Side-chain changes in a minibinder against an Oleiagrimonas carrier domain-containing protein

The starting design is a helical minibinder of 94 residues that meets its target, a carrier domain-containing protein from Oleiagrimonas sp. MCCC 1A03011, along two stretches of surface.

Target sequence: MENIREDDKFFELGVSSLTIIELQLAIEEELGVSVPTSELMRLQTMKEWIEAYGDRASQEAARSAMVPPRI

Starting design: PSLKEKKKEKIKKIIRMILIKLKEMRKYLKKRQNKKIEKLAKQFASEVKSPEGLEIALDIVRDILRKNRDNIDVKVFLDIYLDLLFELLRKLQQ

The two are predicted to dock like this:
Amino acid sequence: MENIREDDKFFELGVSSLTIIELQLAIEEELGVSVPTSELMRLQTMKEWIEAYGDRASQEAARSAMVPPRI
Amino acid sequence: PSLKEKKKEKIKKIIRMILIKLKEMRKYLKKRQNKKIEKLAKQFASEVKSPEGLEIALDIVRDILRKNRDNIDVKVFLDIYLDLLFELLRKLQQ
């Protein structure tokens, strides 16, 4: 499982168009972060997906830390 | 490790787990495809004629999948439909 490299291309790992959407939804559910589908389908590798989501997850965490407690 | 690195490792773990699970599911979806489902998917895709329409169609697909996570027949249709939509998106982005 941890042997999958970040620069491995998704199609070599068995990714279909449906898989891309399922990944998008699963990551959104787990992290509360969304990347536009059109952006994700331009990406070819796990590394690119990790960076796209990682940058947005950091932005969401920073924004949440600046927001008052739950109302 | 930074908060950014921790989030990256979590995303990596999610992607690996999902890819393993979906590799097996893809075989089942391909076996259930038929010409009726393909024709319907092509009809729906033919109505998408602009970048804005494509974004709307993708939003609708996400909603359908979210509400039908365990419905194999819905996933068979979406598998075909999304291949057509992604092909359209690639052409529009050129």

Binder helix 1 lays I11, I15, I18 and L19 against a hydrophobic patch that includes target F10, L23, I27, L31, M46 and I50, with salt bridges around its edge. Binder helices 3 and 4 bring L58, L65, L82, F86 and L89 against the region around target L18, I21, L25, T37 and M41.

All structures and binding outcomes here are computational predictions, and none has been measured. Each mutant is made from the incumbent, the best design so far, and compared with it. Changes always refer to binder positions.

Mutant 1. Q93S leaves predicted binding about the same. Near the end of binder helix 4, the glutamine rests against target R42, while the shorter serine hardly reaches it. This peripheral contact appears to contribute little, and the starting design remains the incumbent.

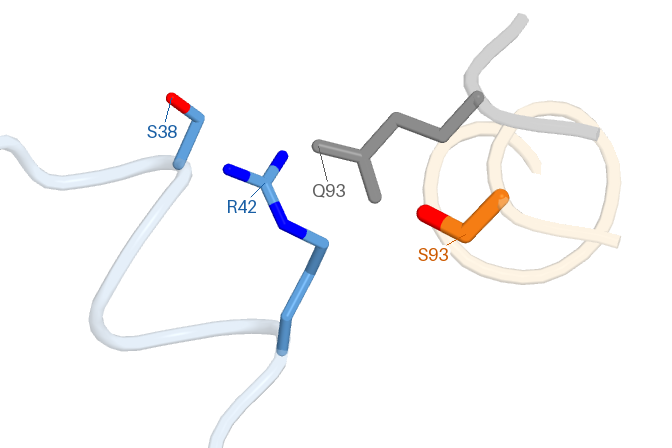
Q93S beside target S38 and R42, with the old side chain gray, the new one orange and target residues blue. Only one of the repeated predictions is pictured each time, with dashes for its possible hydrogen bonds; the text follows the consensus of the predictions, so the two can differ.

Mutant 2. I14N makes no appreciable difference to predicted binding. The isoleucine in helix 1 leans on target E30, and the asparagine only grazes target E30 and L31. Tolerance of a small polar residue suggests that this position lies at the rim of the patch. The change is not kept.

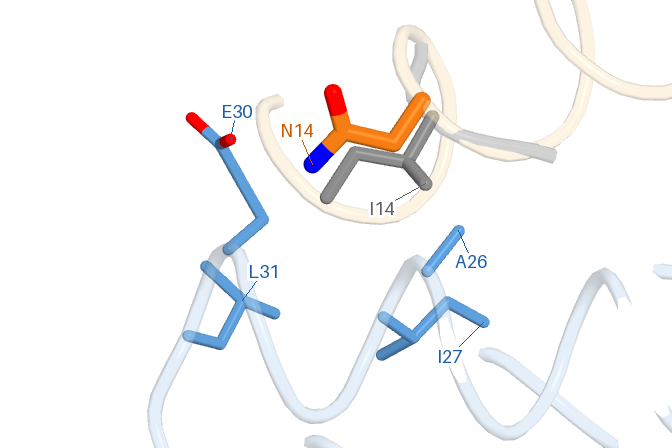
I14N with target A26, I27, E30 and L31.

Mutant 3. With L22K, predicted binding is stronger. The leucine in helix 1 lies against target T19 and E22, a polar spot for a purely hydrophobic side chain. Lysine keeps both contacts and forms a salt bridge with target E22, so a better polar match is the likely benefit, although binder R62 also shifts its hydrogen bond from target T37 to Q24. This mutant becomes the incumbent.

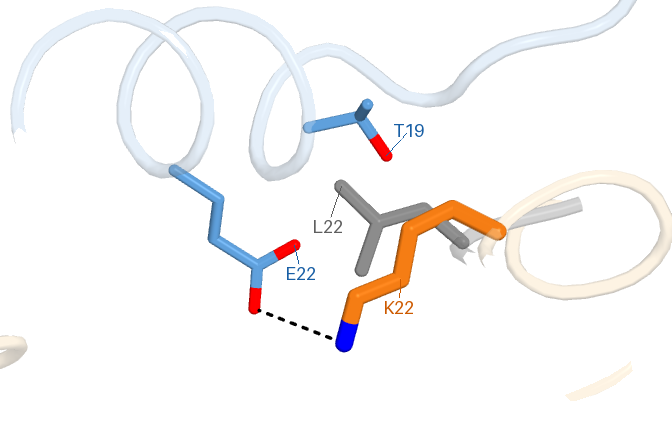
L22K with target T19 and E22.

Mutant 4. F86N weakens predicted binding. From helix 4, the phenylalanine spans target F11, S17, I20 and M41, whereas asparagine reaches only M41. A small amide probably leaves this largely hydrophobic hollow underfilled, and F86 stays.

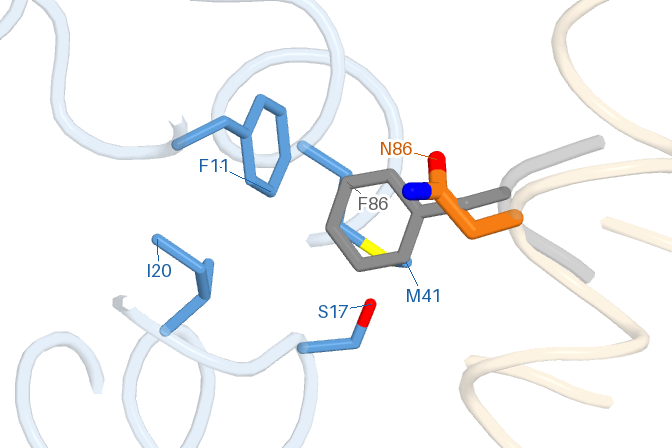
F86N with target F11, S17, I20 and M41.

Mutant 5. Predicted binding is weaker with L85K. Both leucine and lysine at this helix 4 position only brush target M41, so direct contacts do not explain the result. The charge may disturb the binder's own packing. The incumbent keeps its leucine.

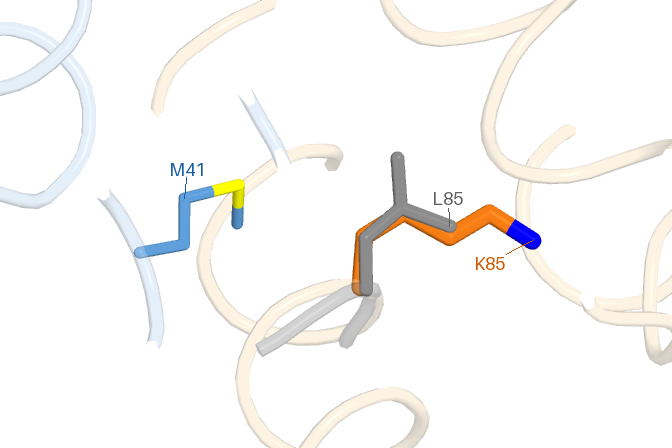
L85K near target M41.

Mutant 6. I14F has no clear effect on predicted binding. The ring extends the isoleucine's contact with target E30 to take in target A26, I27 and L31, yet the extra coverage brings no advantage. With asparagine also tolerated, position 14 seems indifferent to both size and polarity, and I14 is retained.

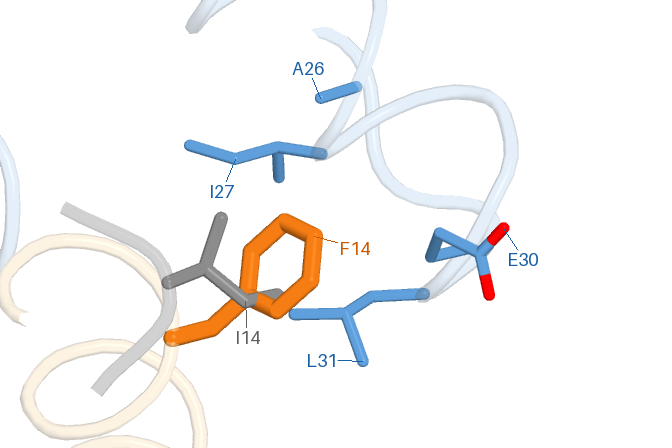
I14F with target A26, I27, E30 and L31.

Mutant 7. M25Q gives stronger predicted binding. The methionine in helix 1 has no consistent partner on the target, while glutamine hydrogen-bonds to target T19 and E22. Its amide plausibly turns an idle position into a useful one, a helical turn from binder K22 and facing the same polar spot. The new incumbent carries L22K + M25Q.

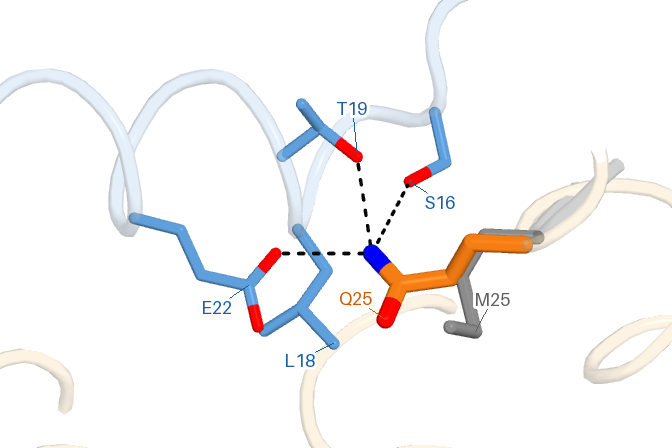
M25Q with target S16, L18, T19 and E22.

Mutant 8. K21I leaves predicted binding essentially unchanged. Neither side chain at this helix 1 position makes lasting contact with the target, so the added hydrophobic surface has nothing there to cover. The change is dropped.

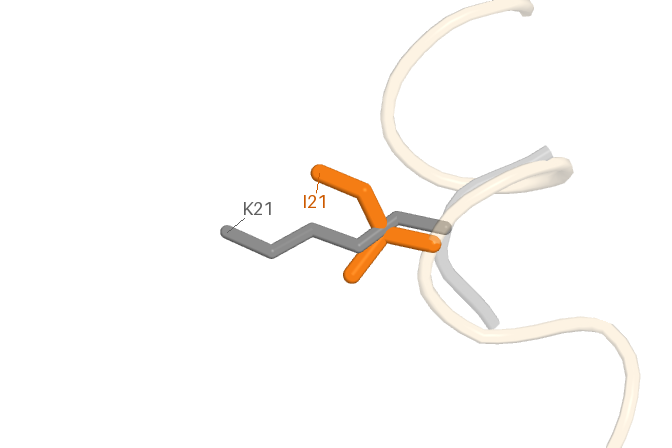
K21I, with no target residue close enough to be drawn.

Mutant 9. For I15F, predicted binding is weaker. The isoleucine sits in the middle of the helix 1 patch against target F10, L23 and M46, and phenylalanine adds target I27 and W49. Meanwhile, binder L19 loses target F10, and binder R16 loses its hydrogen bond to the backbone of target I4. The ring may be too bulky to fit without displacing its neighbours, so I15 stays.

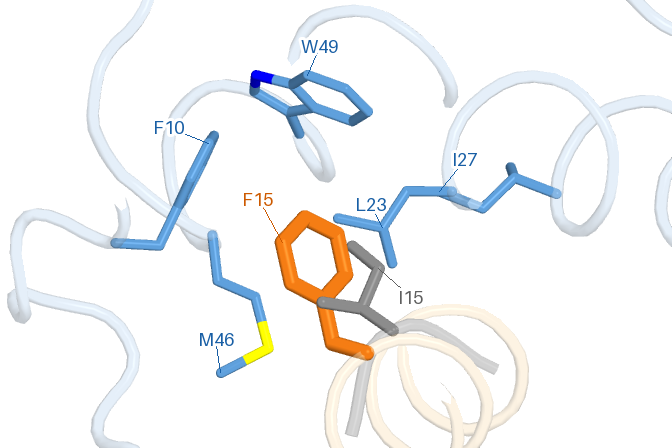
I15F with target F10, L23, I27, M46 and W49.

Mutant 10. D79E is about level with the incumbent in predicted binding. Both acids in helix 4 accept hydrogen bonds from the backbone of target S17 and L18, at the start of a target helix. The longer glutamate lies against target S16 and S17 instead of L18. Keeping the backbone bonds probably accounts for the tolerance, and D79 remains.

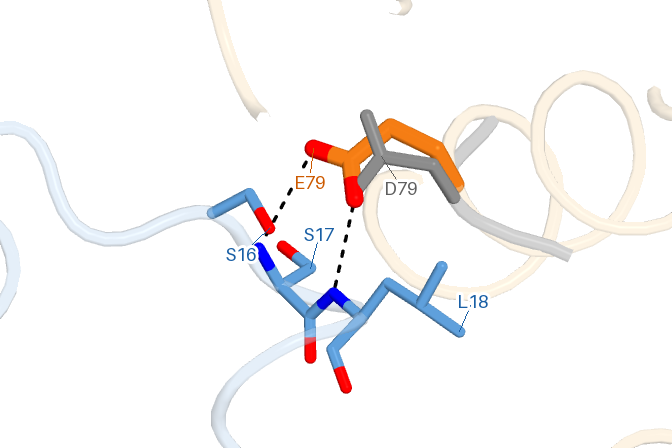
D79E with target S16, S17 and L18.

Mutant 11. L78V makes predicted binding weaker. Either residue in helix 4 touches target L18, but with valine, binder K75 loses its salt bridge to target E22 and binder L65 also loses contact with E22. The shorter, beta-branched side chain may support this corner of the binder less well. The change is discarded.

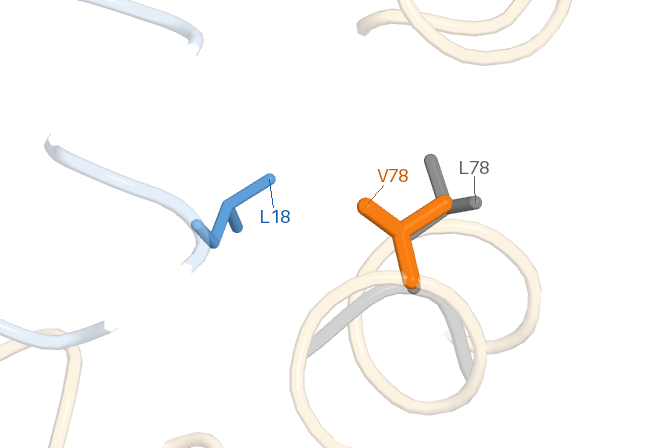
L78V beside target L18.

Mutant 12. Predicted binding holds steady with I20M. Isoleucine and methionine at this helix 1 position both rest against target E2, near the target's N-terminus. One hydrophobic side chain appears to serve as well as the other at this edge, and the incumbent stands.

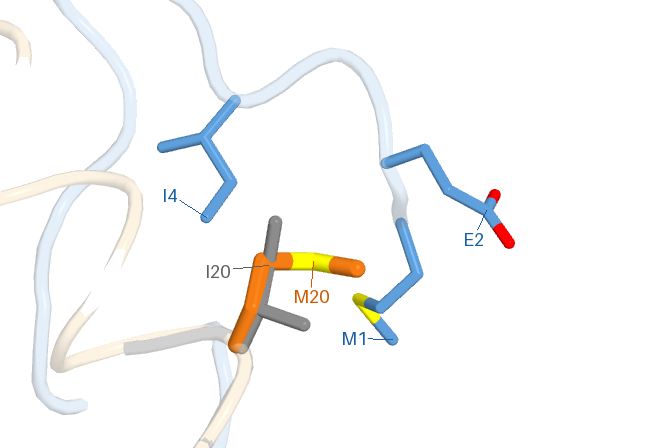
I20M with target M1, E2 and I4.

Mutant 13. With L19Q, predicted binding is much weaker. The leucine in helix 1 nestles among target I4, F10 and V15, while glutamine keeps only F10. Binder R16 also loses its bond to the backbone of target I4. An amide among these nonpolar groups probably gives up water without finding replacement hydrogen bonds. L19 is kept.

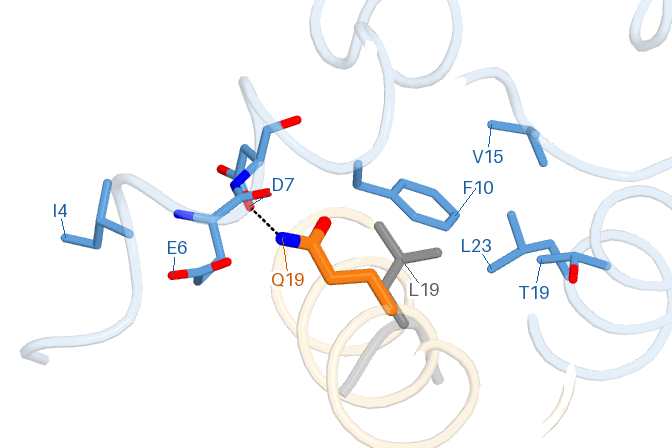
L19Q with target I4, E6, D7, F10, V15, T19 and L23.

Mutant 14. F86L results in weaker predicted binding. Leucine preserves the phenylalanine's contacts with target F11 and M41 but falls short of target S17 and I20. Taken with F86N, this suggests that hydrophobicity alone is insufficient and that the site needs the breadth of the ring. The incumbent is unchanged.

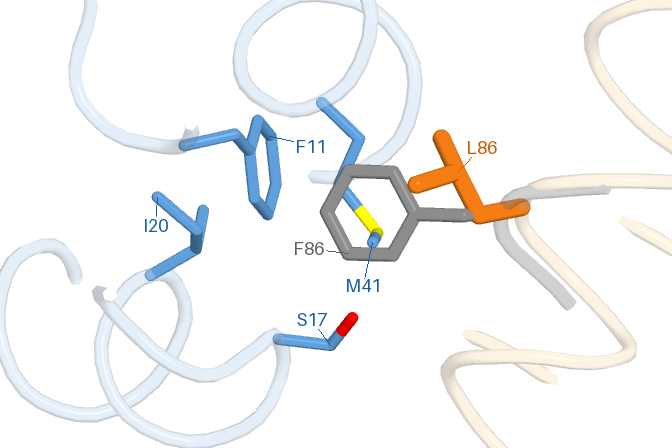
F86L with target F11, S17, I20 and M41.

Mutant 15. I15N + K22S + F86I makes predicted binding much weaker. Binder N15 keeps target L23 and M46 but loses F10, and it puts a polar group in the hydrophobic patch. Binder S22 still touches target T19 but gives up the salt bridge to target E22. Binder I86, like leucine before it, misses target S17 and I20. Each could contribute, and their shares cannot be separated. None is carried forward.

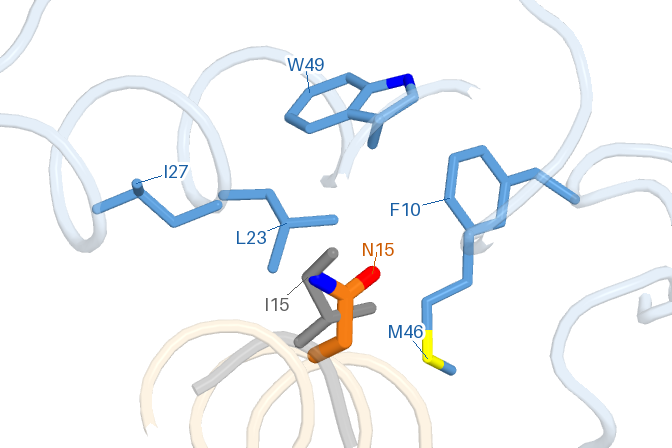
The I15N change with target F10, L23, I27, M46 and W49.

Mutant 16. I11V + K12W + K22Q, all in helix 1, makes predicted binding stronger. Binder V11 keeps the isoleucine's contacts with target L31, I50 and Y53 and adds I27. Binder W12 forfeits the lysine's salt bridge to target E6 but still covers target E6, M46 and I50, and extends to I4 and R5. Binder Q22 trades the salt bridge to target E22 for a hydrogen bond to target T19.

Elsewhere, binder K4 and K8 gain salt bridges to target D55 and E51 respectively, while binder R16 loses its backbone bond to target I4. The broad indole ring is a plausible source of the gain, but no change is tested alone, so the credit belongs to the set. All three enter the incumbent.

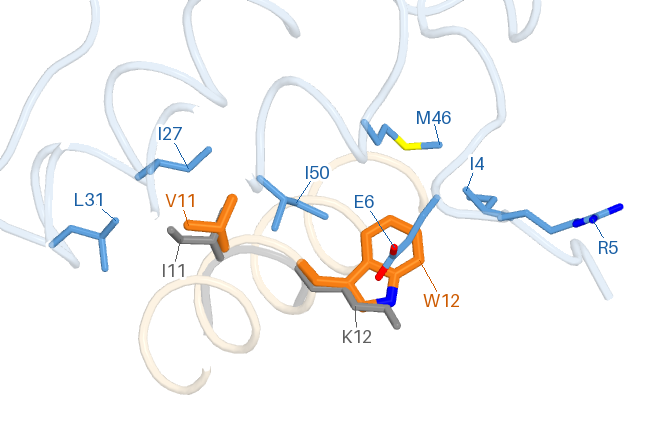
K12W and I11V with target I4, R5, E6, I27, L31, M46 and I50.

Mutant 17. R90W does not noticeably move predicted binding. The arginine in helix 4 only skims target M41, and tryptophan finds no stable contact with the target. A large ring seems to offer nothing without a surface to lie against, and R90 is retained.

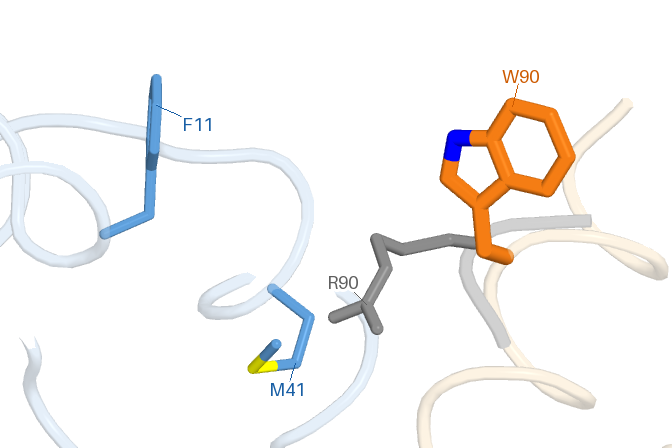
R90W near target F11 and M41.

Mutant 18. Under R26Q, predicted binding stays much as it is. Glutamine at this helix 1 position keeps the arginine's contact with target S16 but loses its hydrogen bond to the backbone of target G14. That bond appears dispensable, though removing it gains nothing, so the change is not adopted.

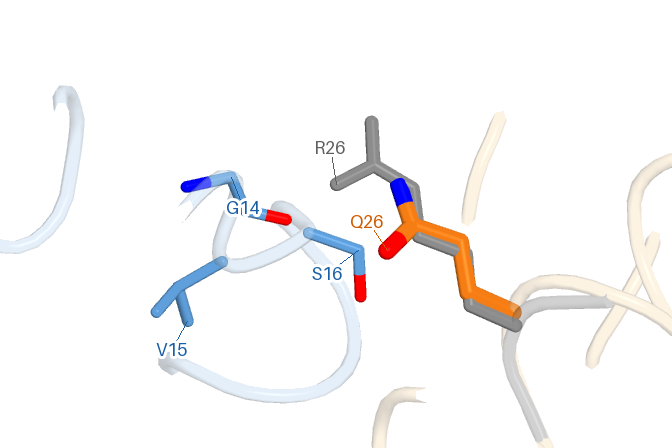
R26Q with target G14, V15 and S16.

The best design overall is mutant 16, which differs from the start by I11V + K12W + L22Q + M25Q. Its predicted binding is much stronger than that of the starting design, and its interface is modelled with confidence.

Final design: PSLKEKKKEKVWKIIRMILIKQKEQRKYLKKRQNKKIEKLAKQFASEVKSPEGLEIALDIVRDILRKNRDNIDVKVFLDIYLDLLFELLRKLQQ

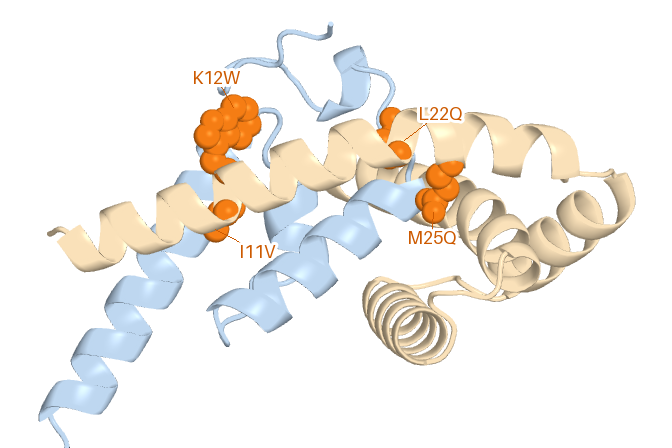
The whole final complex, with the target pale blue, the binder pale orange and the side chains that differ from the start as orange spheres.

Against this target, the predictions favor a closely fitted hydrophobic centre. Binder position 19 does best with leucine, facing target I4 and V15, and position 15 with isoleucine, facing target L23 and M46. Position 86 favors a full aromatic ring between target I20 and M41, and leucines are worth keeping at 78 and 85. Valine at 11 and tryptophan at 12 are supported only as a set with glutamine at 22.

Opposite target T19 and E22, the predictions favor long polar side chains: lysine, or glutamine within that set, at binder position 22, and glutamine at 25. Either acid at binder position 79 can cap the target backbone near L18. Binder positions 14, 20, 21, 26, 90 and 93 tolerate the changes tried without benefiting from them. The changes to avoid are a polar residue at 19, a bulky ring at 15, smaller side chains at 78 or 86, and lysine at 85.